The starting design was a 94-residue helical minibinder that lay with its third and fourth helices against a mostly helical patch of its target, the galactitol-specific IIB component of the phosphotransferase system from Enterobacterales.

Target sequence: MQLACDSTRVKRLKTDKEQVNNMKIMAICGSGLGSSFMVEMNIKKVLKKLNIQADVQHSDLSSAIPGEADLFVMAKDIAASASIPENQLVVITNIIDINELETKLIAHFEKHPVS

Starting binder: SPSRRLQRRIIRTVVDDMYDFLRRFFDDEREIRRILREARRVMRRAFRRGRSAIAALIEAMYVLLDADDDEVMDNAIELFLRLQRKVERLVAQN

The two are predicted to dock like this:
């Protein structure tokens, strides 16, 4: 059972958000909170381009536990410290390179389809 | 966490830039003001909880992104980077 405690509801300039059971993706980039947020934003942009629905969040390495998300996107320098199976992990080397991210996400989804 | 005076200055800086950003895409002044009130609220809450200035900025960015608007999404990283630099400068000077 997925239970999200959403305590905030902001009236939208455009449309109301429908609740859907989406894949959860977690962005993790060292100790830099701003860097993890930027990876999250770039993931959202790529997913929008690919027309893929997912819940994307950012977090720190201490939250990188296989049950906490369906997919983890991590910077290379910290991925070796994580105990995340290959089928749940995408490793990026340049956190601001959206083309690298897109390429690696596509490759991951082709290799590890959501069953 | 920044002093209360610095917190107010950071919030004002963020909200003013968010206003200028939203005006580029939206004409409804009341709706823009509603979003900015929510951004102020979440930033104050973050500071009350002892969160950093960057953490507070990120909360405001989520309010903006919750609009689920293509133009906002396409330009949000540029806005975040500009605001991060301004916030970091304010913190460094105080």

All structures and binding outcomes here were predicted by computer, not measured.

The target's F37 sat in the middle, surrounded by the binder's I58, M61, Y62, L65 and F80, and Y62 also hydrogen-bonded to target E40 and H58. Along helix 4, the binder covered target M38 and M41 and reached two target lysines, K45 and K48.

The first candidate was I58->Y/Y62->K, in helix 3. Binder I58 had rested on target L33 and F37, and Y62 on target F37, E40 and H58. The variant was predicted to bind less strongly than the starting design. The binder shifted, and its Y58 took over the hydrogen bonds to target E40 and H58, but its K62 only grazed H58, and F80 and L81 came away from target M38. Recovering those bonds from another position apparently did not make up for the lost packing.

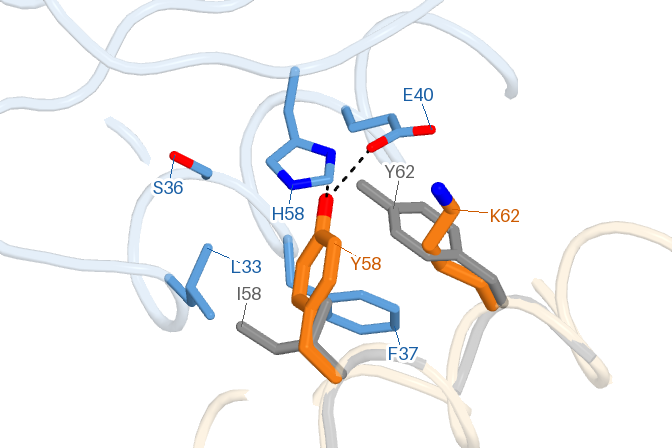
I58->Y/Y62->K, with old side chains in gray, new ones in orange, and target L33, S36, F37, E40 and H58 in blue. These views use one predicted model apiece and draw its polar contacts as dashes; only those that persist from model to model count as bonds in the text.

A55->L enlarged a helix 3 residue that just brushed target L33. The computed outcome was a loss of binding. The model could not place this binder reliably, so crowding by the leucine is only a guess.

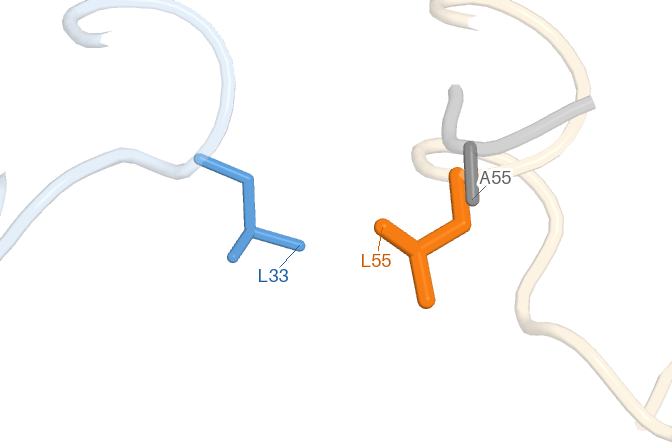
A55->L beside target L33.

I58->W/D74->P replaced the isoleucine lying on target L33 and F37, along with a helix 4 aspartate that skimmed target K45. Per the model, the pair probably lowered affinity sharply. No dependable bound arrangement emerged. Tryptophan may have been too bulky, and proline tends to disrupt helices, so either could be responsible.

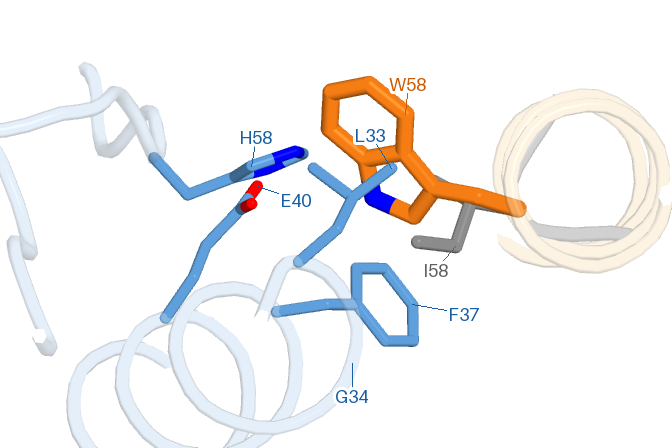
I58->W laid onto the earlier pose, with target L33, G34, F37, E40 and H58.

F26->Y/F80->R changed a loop residue with no lasting target contact and the phenylalanine covering target G34, F37 and M38. With both in place, the binder was expected to bind far worse. Its position on the target became uncertain. Putting a charge on that greasy patch seems the likelier cause, though the two mutations were not separated.

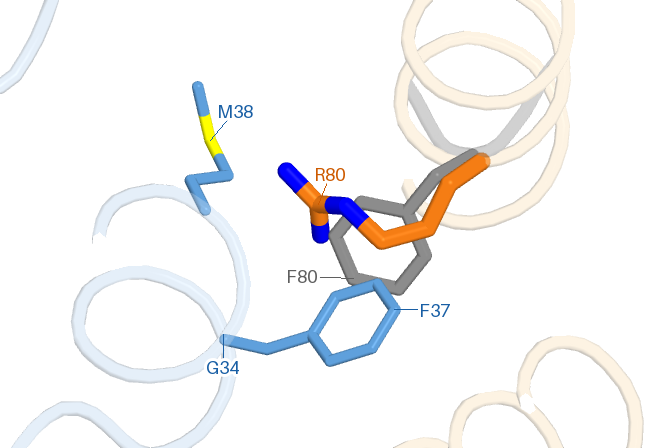
F80->R laid onto the earlier pose, against target G34, F37 and M38.

In E38->D/I58->N, the helix 2 glutamate had no regular partner on the target, while the isoleucine covered target L33 and F37. Modelled binding was weaker than for the running best, still the starting design. Binder N58 hardly reached target S35 and F37. In the shifted pose, binder Y62 gained hydrogen bonds to target S36 and the F37 backbone, but binder L81 left target M38. A small polar side chain was probably a poor cover for this hydrophobic spot.

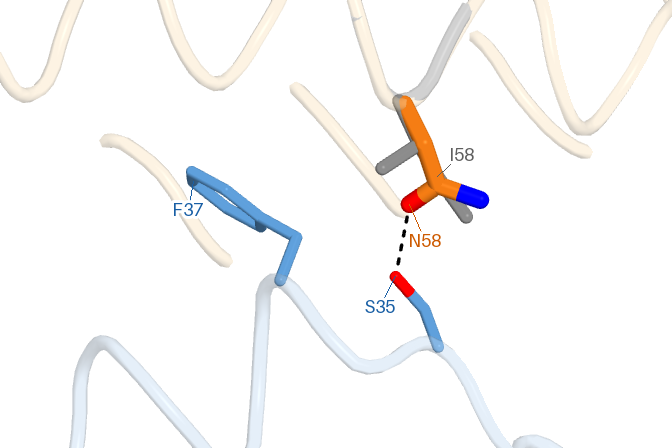
I58->N near target S35 and F37.

E31->F altered a helix 2 position outside the interface. The predicted outcome was essentially no change. The pose moved, but the phenylalanine found nothing steady to hold either.

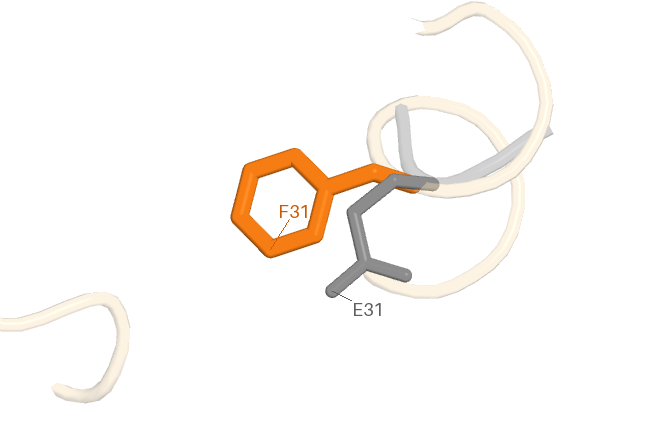
E31->F, with no target residue close enough to show.

Y62->M exchanged the tyrosine that leaned on target F37 and hydrogen-bonded to target E40 and H58. According to the model, this probably reduced affinity. The binder shifted, and methionine still touched all three residues but made neither hydrogen bond. That suggests packing alone was not enough here, and that the ring's hydroxyl group mattered.

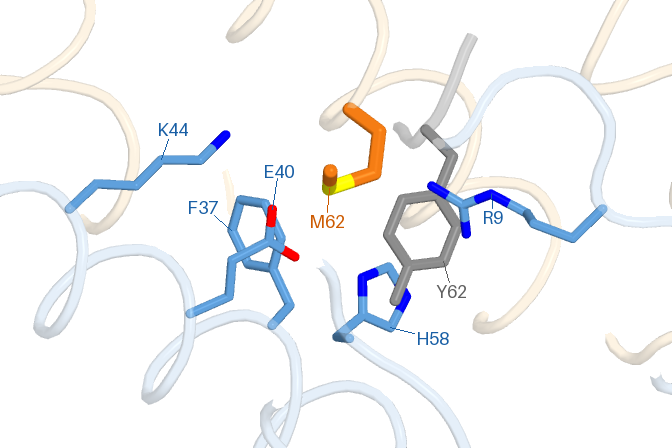
Y62->M among target F37, E40, K44 and H58.

D69->N/D70->R replaced two aspartates, the first in a loop with no stable contact, the second salt-bridged to target K48. So altered, the binder was expected to bind about as well as before. The pose shifted and neither new residue held the target, which suggests the salt bridge was dispensable.

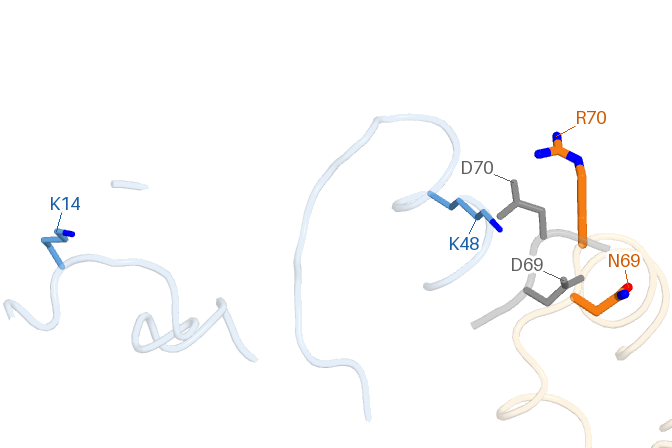
D69->N/D70->R with target K14 and K48.

F26->D/E31->M changed a loop position and a helix 2 position, neither in steady contact with the target. The variant was computed to bind about as strongly as the running best. Despite some movement of the binder, both positions stayed unengaged, probably explaining their tolerance.

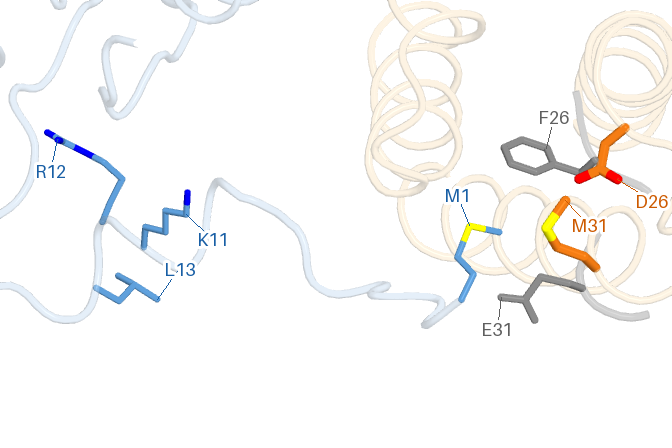
F26->D/E31->M with target M1, K11, R12 and L13.

Next came D66->A/M73->F. Binder D66, in helix 3, had only brushed target V10, and M73, in helix 4, lay against target K45. The predicted outcome was an improvement, and this became the running best. In the adjusted pose, binder A66 made no lasting contact, while F73 spread across target M41, K44, K45 and K48. Lysines have long hydrocarbon stems that can cradle an aromatic ring. That plausibly explains the gain, although removing the aspartate may have contributed.

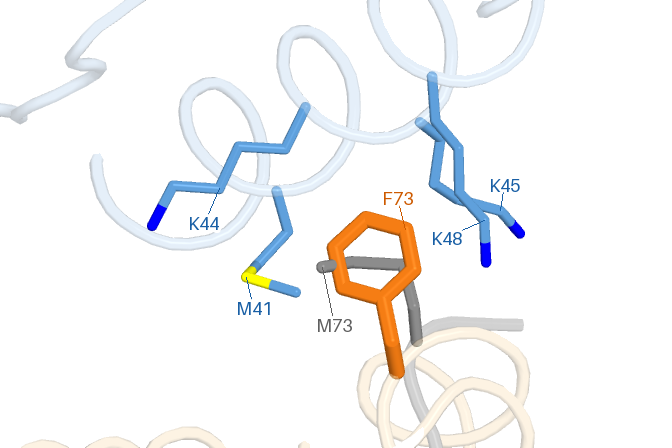
M73->F against target M41, K44, K45 and K48.

On that new background, E31->D shortened the helix 2 glutamate outside the interface. Per the model, it probably did not alter affinity. Aspartate formed no persistent contact either, and it was not kept.

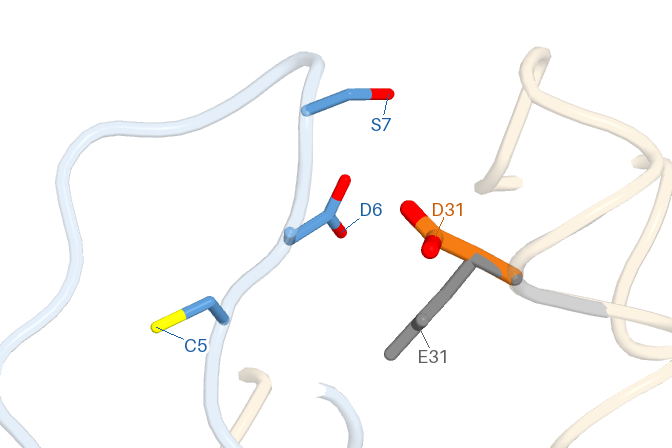
E31->D with target C5, D6 and S7.

I77->M changed a helix 4 residue that by now touched target M41 and K45. With methionine there, the binder was expected to bind better, and the mutation was carried forward. Binder M77 kept target M41 and traded K45 for target M38. Its longer, unbranched side chain likely settled more easily against the two methionines.

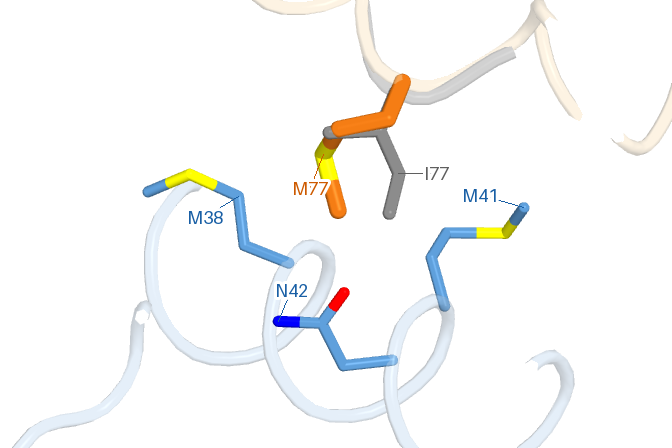
I77->M beside target M38, M41 and N42.

R34->D/Y62->K reversed a charge on helix 2, outside the interface, and replaced the tyrosine held against target F37, E40 and H58. The variant was predicted to bind less strongly than the running best. Binder K62 kept none of those contacts, and L65 and F73 lost touch with target M41, though binder D74 gained a backbone hydrogen bond to target K45. Losing the tyrosine was the likely cause, in line with its earlier replacements.

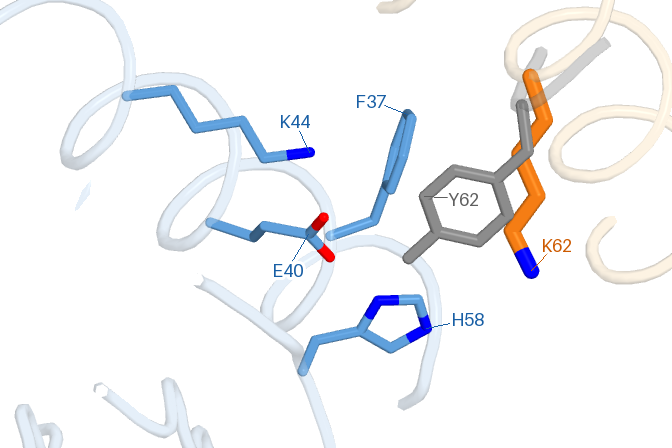
Y62->K with target F37, E40, K44 and H58.

I54->K/L81->N replaced a helix 3 isoleucine that grazed target G34 and the helix 4 leucine resting on target M38. The computed outcome was a large loss. The model found no convincing placement for the binder. Both mutations brought polar groups to a nonpolar surface, and either might also have disturbed the binder's own fold.

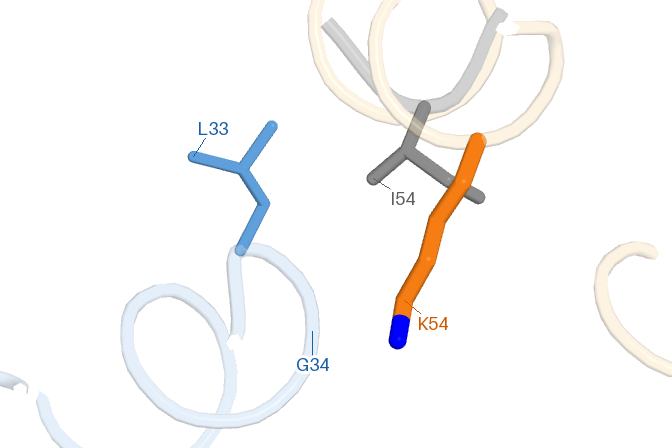
I54->K near target L33 and G34.

R34->D/L65->E paired the helix 2 charge reversal with a change to the helix 3 leucine lying on target M41. Per the model, this probably boosted affinity, and both mutations joined the running best. Binder E65 lay along target K44 and formed a salt bridge with it, despite sitting near the negative charge of target E40. Binder F80 picked up target M41 as F73 let go of it. The binder also lost Y62's packing against target H58 and a salt bridge from D74 to target K48. The new charge pair plausibly outweighed those costs, though neither mutation was tested alone.

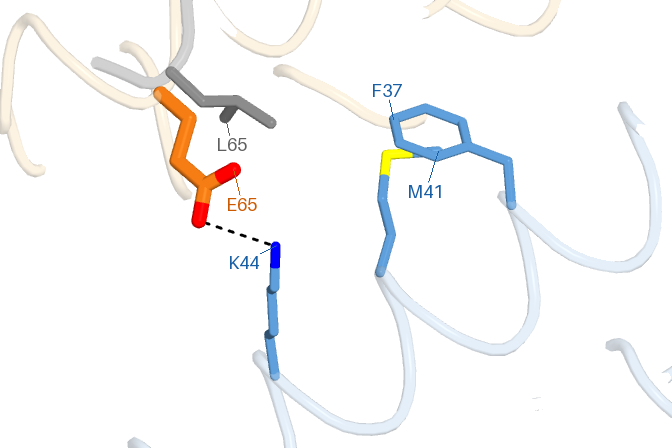
L65->E with target F37, M41 and K44.

R4->P changed a residue near the start of helix 1 that had no settled target contact. With it in place, the binder was expected to bind much the same, and it was not adopted. The proline also stayed out of the interface, and was probably tolerated because it sat so early in the helix.

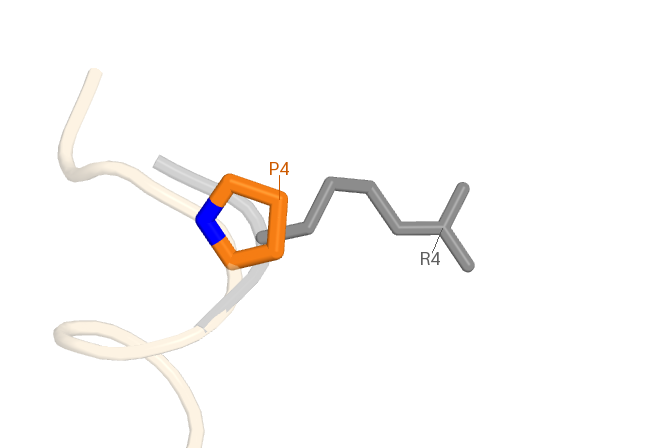
R4->P, with no target residue near enough to draw.

The best design overall carried R34->D/L65->E/D66->A/M73->F/I77->M. It was predicted to bind far better than the start, with a confidently modelled interface.

Final binder: SPSRRLQRRIIRTVVDDMYDFLRRFFDDEREIRDILREARRVMRRAFRRGRSAIAALIEAMYVLEAADDDEVFDNAMELFLRLQRKVERLVAQN

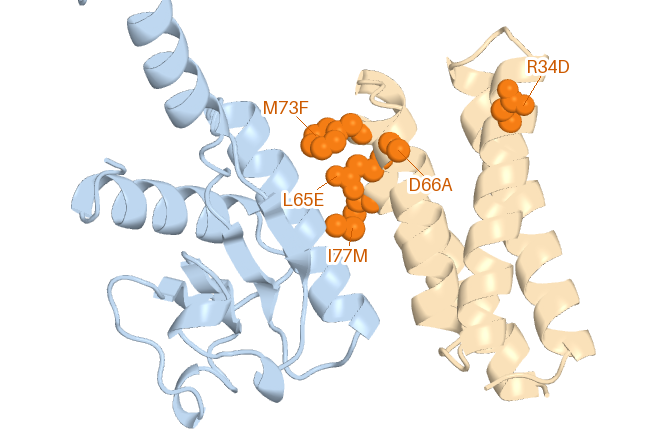
The final complex, with the target in pale blue, the binder in pale orange and the mutated side chains as orange spheres.

For this target, the predictions favor a hydrophobic cover over L33, G34, F37, M38 and M41. The binder supplied it with I54, I58 and M61 on helix 3, and a flexible M77, an aromatic F80 and L81 on helix 4. They also favor tyrosine at binder position 62, which both touched target F37 and hydrogen-bonded to target E40 and H58. At the edge, the target's K44, K45 and K48 appear to suit an aromatic ring at binder position 73, and K44 a glutamate at 65, though each arrived with a second mutation.

The predictions argue against replacing binder Y62 or putting leucine at 55. Less certainly, since the mutations came in pairs, they disfavor polar or charged residues at 54, 58, 80 and 81, large aromatics at 58, and proline at 74. The changes tried at binder positions 4, 31, 69 and 70 made little predicted difference.